Biochemist: The target is an N-acetyltransferase domain-containing protein: MLHYKKEIPEMTDLLALYSSVGWTNYTNNPTMLEEAVKASLWQLAVYDKEELVAYIRLVGDGHSVIFVQDLLVRPDHQRQGIGKKLLEEALATFPTVYQRLLVTERSEKNLAFYQSLGFVELSEQACTGMIYKN

The starting minibinder is: MSKEELRSALFKLQSKILRRFKDIIDRETIMEVLDIVNEAREAGEAESYEEGIEELEKIFEELEKKLQ

Structural biologist: Every structure and outcome here comes from prediction rather than measurement.

Biochemist: In binder helix 1, Phe11 rests against target Ser20, Arg74 and Pro75, Gln14 hydrogen-bonds to target Ala16 and Ser19, and Leu18 meets target Thr12 and Ala16. Does the Phe11Leu, Gln14Met, Leu18Tyr design hold on more tightly?

Structural biologist: Seemingly not; its predicted grip loosens, and no reliable pose emerges. Losing the ring at 11 or the amide at 14 may matter, but the mutations can't be separated.

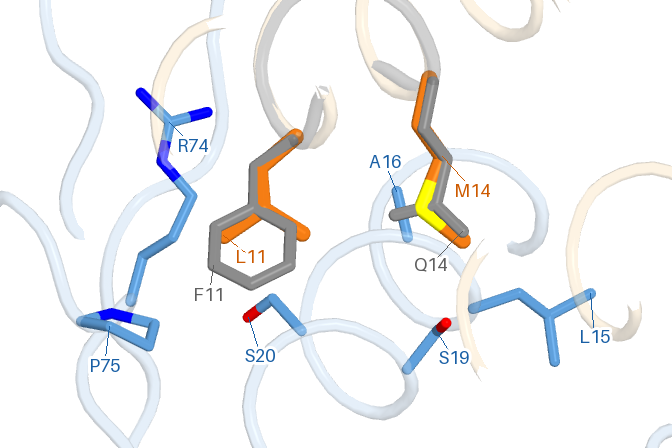
Phe11Leu and Gln14Met overlaid on the parent pose, with old side chains gray, new ones orange and target residues, including Ser19, Ser20 and Pro75, blue. Each close-up shows one of several predicted models, with close polar atoms joined by dashes; a bond that most other predictions lack is treated as absent in the text.

Biochemist: Binder Ser8, in helix 1, hydrogen-bonds to target Asp76. Does Ser8His improve binding?

Structural biologist: No, it is predicted to bind worse, and its placement is uncertain. Histidine may be too bulky to replace that small hydroxyl.

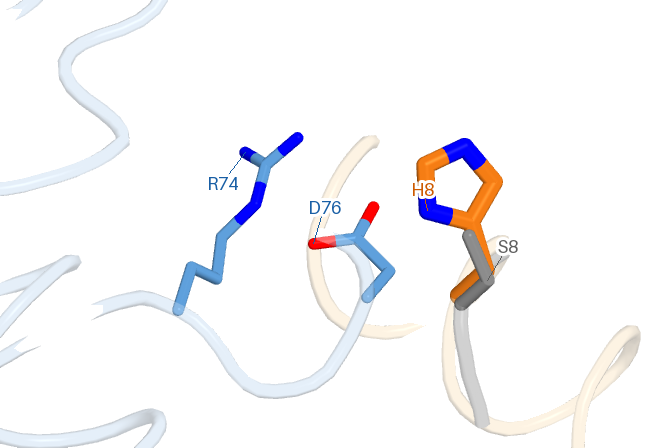
Ser8His beside target Arg74 and Asp76.

Biochemist: Binder Asp26 sits in a loop, without steady target contact. Would you expect Asp26Ser to weaken binding?

Structural biologist: No, comparable binding is expected. Serine makes no lasting contact either, and the parent sequence stays.

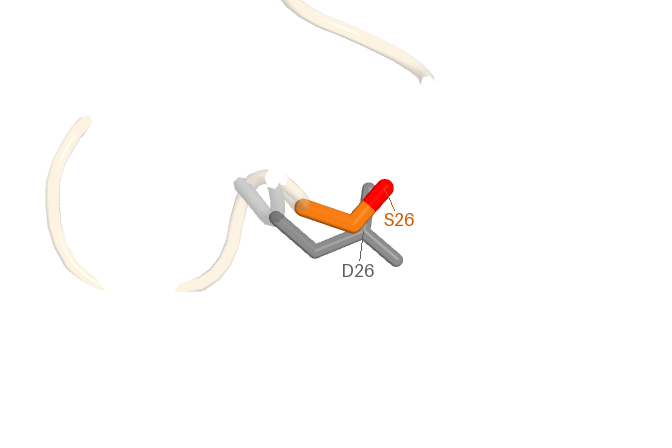
Asp26Ser, with no target residue close enough to draw.

Biochemist: Binder Leu18 touches target Thr12 and Ala16. In helix 2, Arg27 hydrogen-bonds to target Thr31 and Asn38 meets target Thr24. After Leu18Lys, Arg27Leu and Asn38His, how well does it bind?

Structural biologist: Far less well, the prediction suggests, with no dependable pose. Putting charge into a nonpolar contact or losing a hydrogen bond could each contribute.

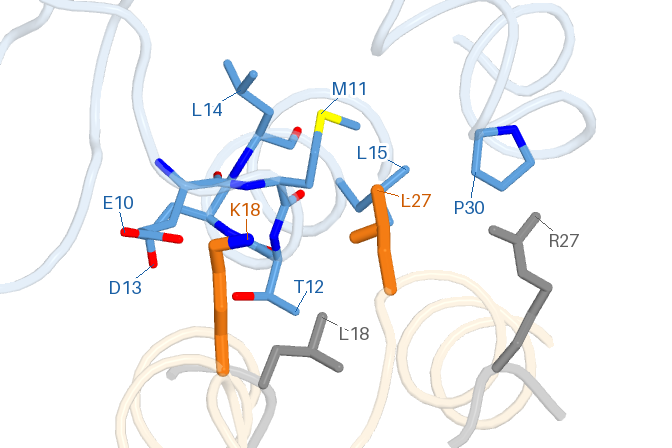
Arg27Leu and Leu18Lys overlaid on the parent pose near target Thr12, Leu15 and Pro30.

Biochemist: Binder loop residue Lys22 only grazes target Glu10 and Thr12. Does Lys22Met tighten the hold?

Structural biologist: Seemingly not; the modelled grip loosens sharply and the pose becomes uncertain. Such light contacts don't explain that, though lysine's charge may complement the nearby acidic surface.

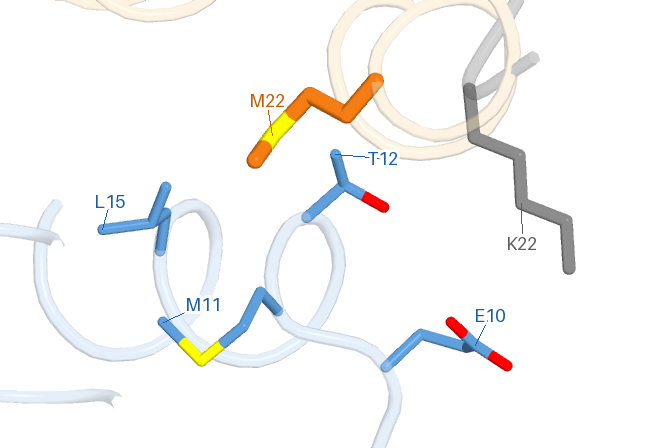
Lys22Met overlaid on the parent pose near target Glu10 and Thr12.

Biochemist: Arg7, in binder helix 1, just brushes target Pro75. Does Arg7Met make it bind better?

Structural biologist: Yes, predicted binding rises greatly. Met7 settles against target Pro75 and Asp76, probably because a flexible nonpolar chain suits the proline ring. Binder Lys12 gains contact with target Glu51, although binder Gln14 loses its bond to the target's Ala16 backbone. This becomes the parent sequence.

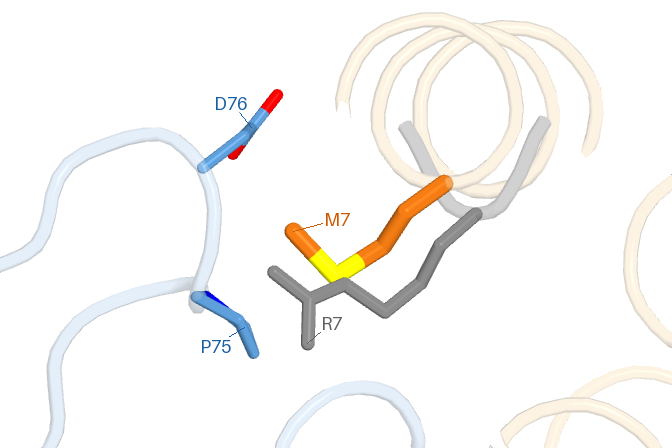
Arg7Met beside target Pro75 and Asp76.

Biochemist: Arg41, in binder helix 2, lies against target Val21 and Gly22. Is weaker binding expected from Arg41Tyr?

Structural biologist: Yes, much weaker binding is predicted, with no trustworthy pose. A rigid ring may fit poorly where arginine can bend along the surface.

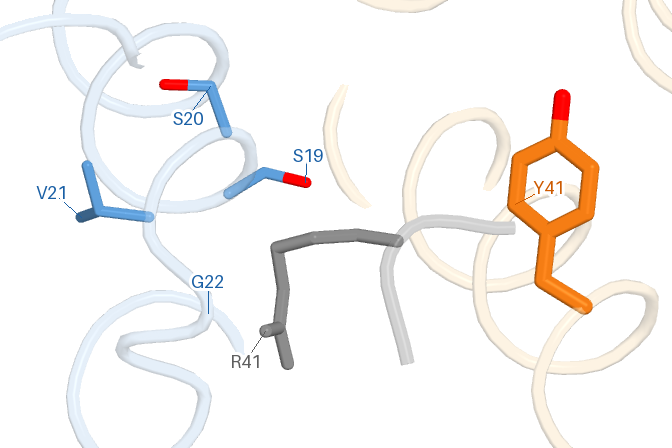
Arg41Tyr overlaid on the parent pose near target Val21 and Gly22.

Biochemist: Binder Gln14 hydrogen-bonds to target Ser19, Arg19 in helix 1 forms a salt bridge with target Glu50, and Ile30 in helix 2 skims target Thr12 and Leu15. How is binding after Gln14Glu, Arg19Val and Ile30Thr?

Structural biologist: It is computed to be far poorer, and the new contacts are uncertain. Adding negative charge while removing positive charge plausibly suits this acidic region badly, though no mutation is isolated.

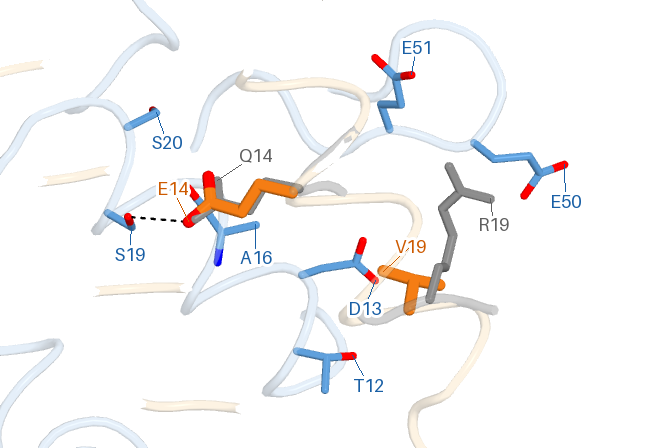
Gln14Glu and Arg19Val near target Asp13, Ser19 and Glu50.

Biochemist: Back to binder Arg41, against target Val21 and Gly22. Does Arg41Glu grip more tightly?

Structural biologist: Seemingly not; its predicted grip is far looser, without a clear pose. Since tyrosine also fares badly, arginine's combination of reach, positive charge and hydrogen-bond donors may be what counts.

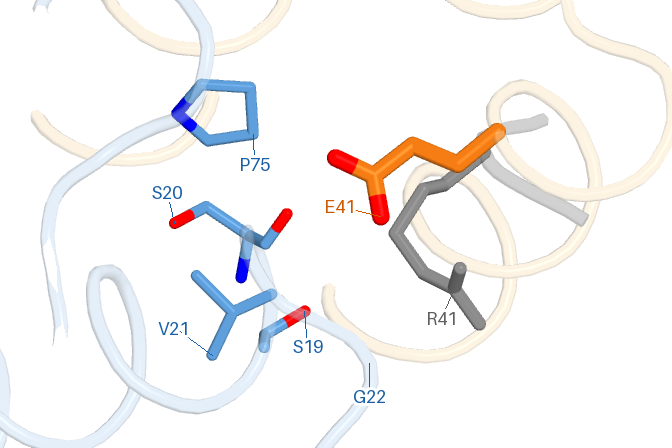
Arg41Glu near target Ser20, Val21 and Gly22.

Biochemist: Binder Ser8 bonds to target Asp76, Phe11 covers target Ser20, Arg74 and Pro75, and Gln14 bonds to target Ser19. Do Ser8Asn, Phe11Tyr and Gln14Met improve binding?

Structural biologist: No, modelled binding is far worse. Asn8 only grazes target Pro75 and Asp76, Tyr11 keeps just target Ser20, and Met14 touches target Ala16 and Ser19 without hydrogen bonding. Binder Met7 and Lys12 lose their packing too, suggesting that helix 1 sits less snugly.

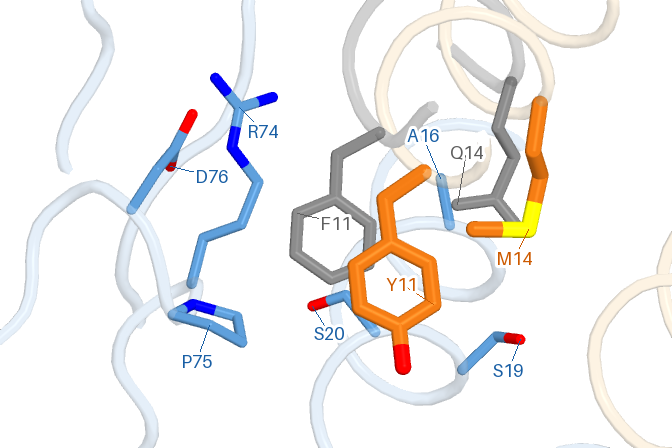
Phe11Tyr and Gln14Met near target Ala16, Ser19, Ser20 and Pro75.

Biochemist: Leu34, in binder helix 2, contacts target Leu15 and Ser19, with a backbone hydrogen bond to the latter. Would you expect Leu34Phe to bind less well?

Structural biologist: No, better binding is expected. Phe34 lacks that bond but keeps both neighbours and reaches target Thr27, so the larger ring probably fills spare room. Binder Gln14 regains its bond to target Ala16, while binder Arg19 pairs with target Asp13 and bonds to the target's Glu50 backbone. The parent sequence takes this mutation.

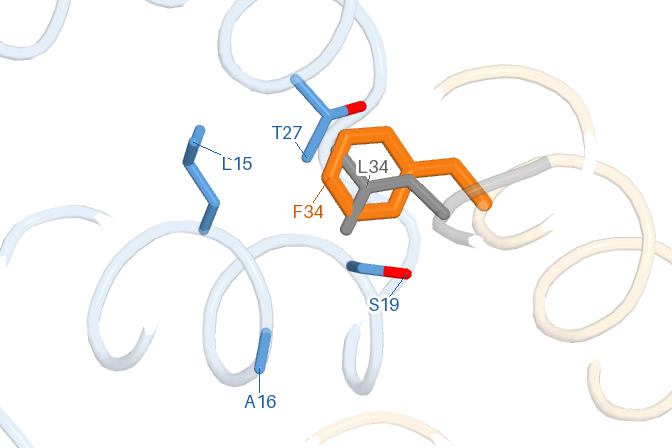
Leu34Phe beside target Leu15, Ser19 and Thr27.

Biochemist: Binder Phe11 sits on target Ser20, Arg74 and Pro75, Lys12 on target Glu51, and Arg41 on target Val21 and Gly22. After Phe11Gln, Lys12Tyr and Arg41Thr, how well does it bind?

Structural biologist: Far less well by prediction, and it can't be placed reliably. Losing the ring at 11 and two positive charges offers several possible causes.

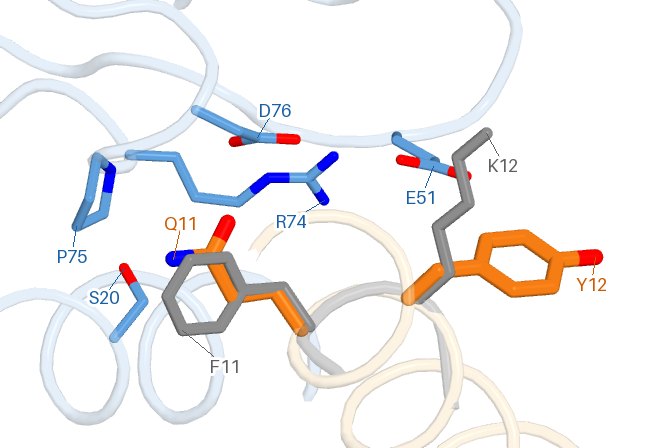
Phe11Gln and Lys12Tyr overlaid on the parent pose near target Ser20, Glu51 and Arg74.

Biochemist: Binder Arg19 engages target Asp13 and the Glu50 backbone. Does Arg19Asp hold on more tightly?

Structural biologist: Seemingly not; the computed grip weakens greatly. Asp19 loses both interactions and merely brushes target Thr12. It is probably too short, and repelled by the acidic neighbours.

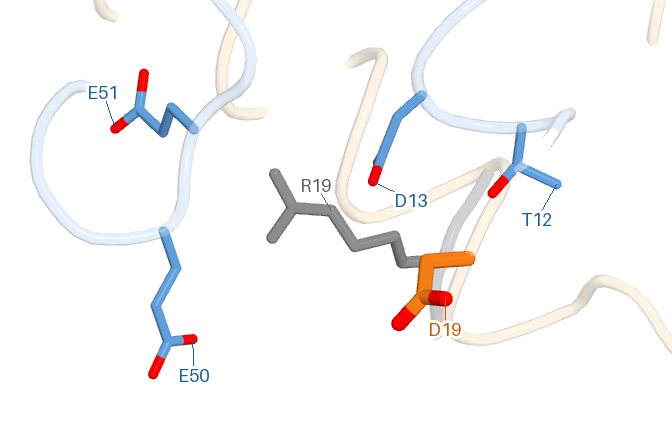
Arg19Asp near target Thr12, Asp13 and Glu50.

Biochemist: Binder Lys12 touches target Glu51, Ser15 on the same helix skims target Ala16, and Asn38 now hardly reaches target Gly22 and Thr24. Do Lys12Arg, Ser15Ala and Asn38Gln improve binding?

Structural biologist: Yes, predicted binding goes up. Arg12 forms a salt bridge with target Glu51, despite approaching the target's positive Arg74. Gln38 hydrogen-bonds to target Ser19 and rests on Thr24, while Ala15 still only skims the target. Binder Leu18 gains packing against target Thr12, and binder Arg41 trades target Gly22 for Ser20. Longer reach at 12 and 38 may help, but the credit belongs to the set, which joins the parent sequence.

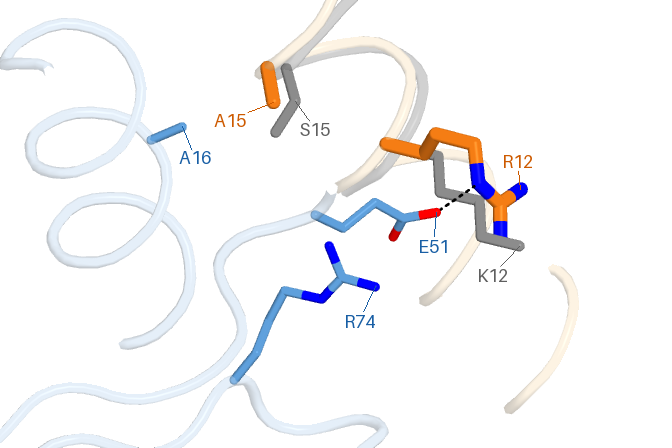
Lys12Arg and Ser15Ala near target Ala16, Glu51 and Arg74.

Biochemist: Binder Ser2 in a loop, Leu6 in helix 1 and Asp35 in helix 2 lack stable target contacts. Is weaker binding predicted for Ser2Thr, Leu6Tyr and Asp35Lys?

Structural biologist: No, similar binding is expected, presumably because the replacements don't engage the target either. They aren't kept.

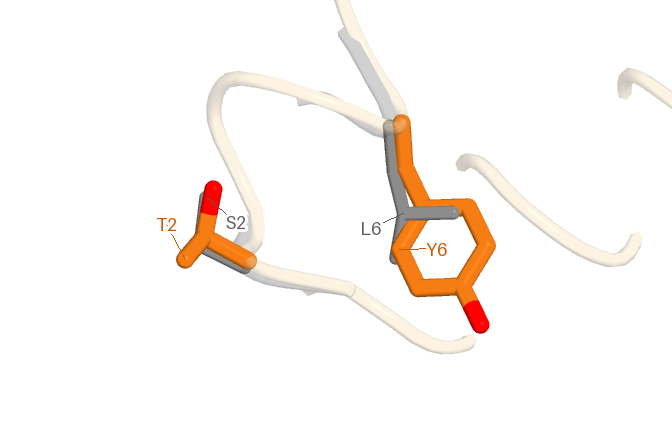
Ser2Thr and Leu6Tyr, with no target residue within drawing range.

Biochemist: Glu55, in binder helix 3, has no persistent target contact. How is binding after Glu55Gln?

Structural biologist: It is predicted to be about as before. Glutamine also stays off the interface, and the parent sequence is unchanged.

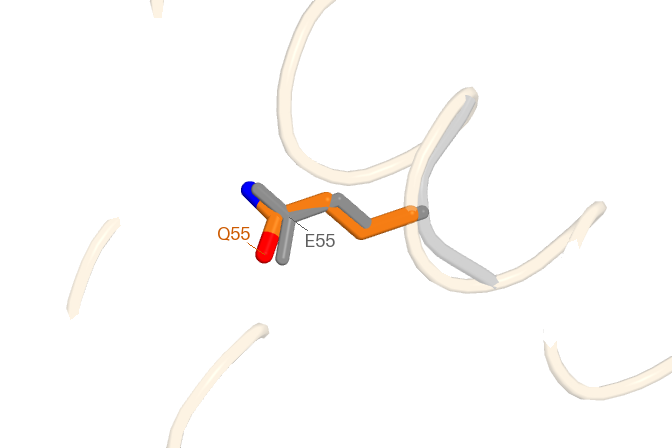
Glu55Gln, with no target residue near enough to show.

Biochemist: Binder Phe11 meets target Ser20, Arg74 and Pro75, Gln14 bonds to target Ala16 and Ser19, and Met31 in helix 2 touches target Asn28. Do Phe11Tyr, Gln14Val and Met31Gln tighten the grip?

Structural biologist: Seemingly not; the predicted grip is much looser, with no convincing pose. Valine can't make glutamine's side-chain hydrogen bonds, and tyrosine's hydroxyl may fit poorly, but their separate effects are unknown.

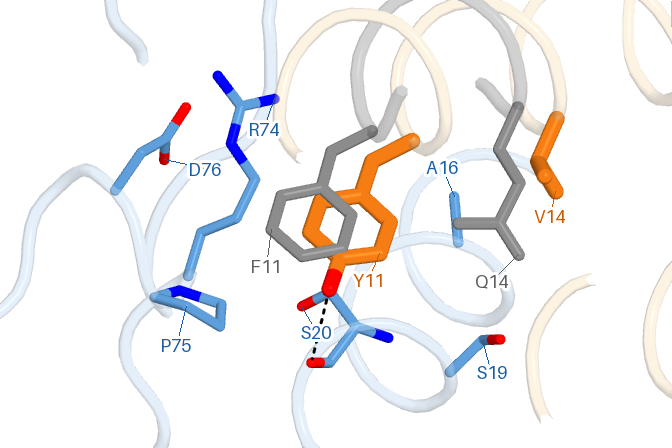
Phe11Tyr and Gln14Val near target Ala16, Ser19, Arg74 and Pro75.

Biochemist: Which design comes out best overall?

Structural biologist: The one carrying Arg7Met, Lys12Arg, Ser15Ala, Leu34Phe and Asn38Gln, predicted to bind far better than the start: MSKEELMSALFRLQAKILRRFKDIIDRETIMEVFDIVQEAREAGEAESYEEGIEELEKIFEELEKKLQ

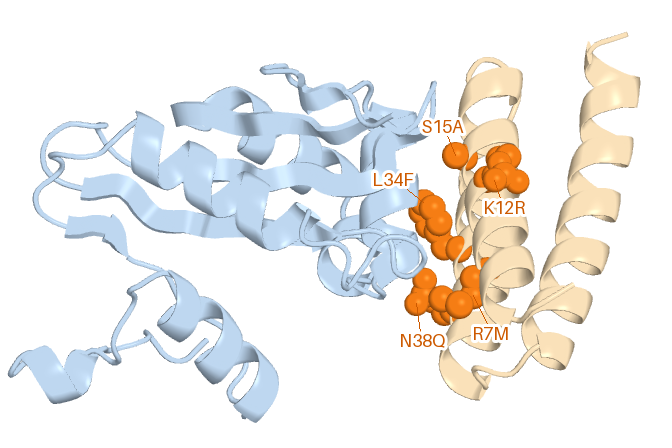
The final complex, with the target pale blue, the binder pale orange and side chains that differ from the start as orange spheres.

Biochemist: So what does this target want from a binder?

Structural biologist: The predictions favor nonpolar packing and well-placed polar groups along binder helices 1 and 2. Single mutations support methionine at 7 against target Pro75, phenylalanine at 34 across target Leu15 and Thr27, and a small hydrogen-bond donor at 8 for target Asp76. They also support arginine at 19 for target Asp13 and Glu50, arginine at 41 for the target's Ser20 and Val21 backbone, and lysine at loop position 22.

Evidence from combined mutations is less direct, but favors binder Phe11 and Leu18 for packing, Arg12 facing target Glu51, and glutamines at 14 and 38 bonding to target Ser19. The predictions argue against adding bulk at binder position 8, replacing Phe11 and Gln14 together, or removing the positive side chains at 19, 22 and 41.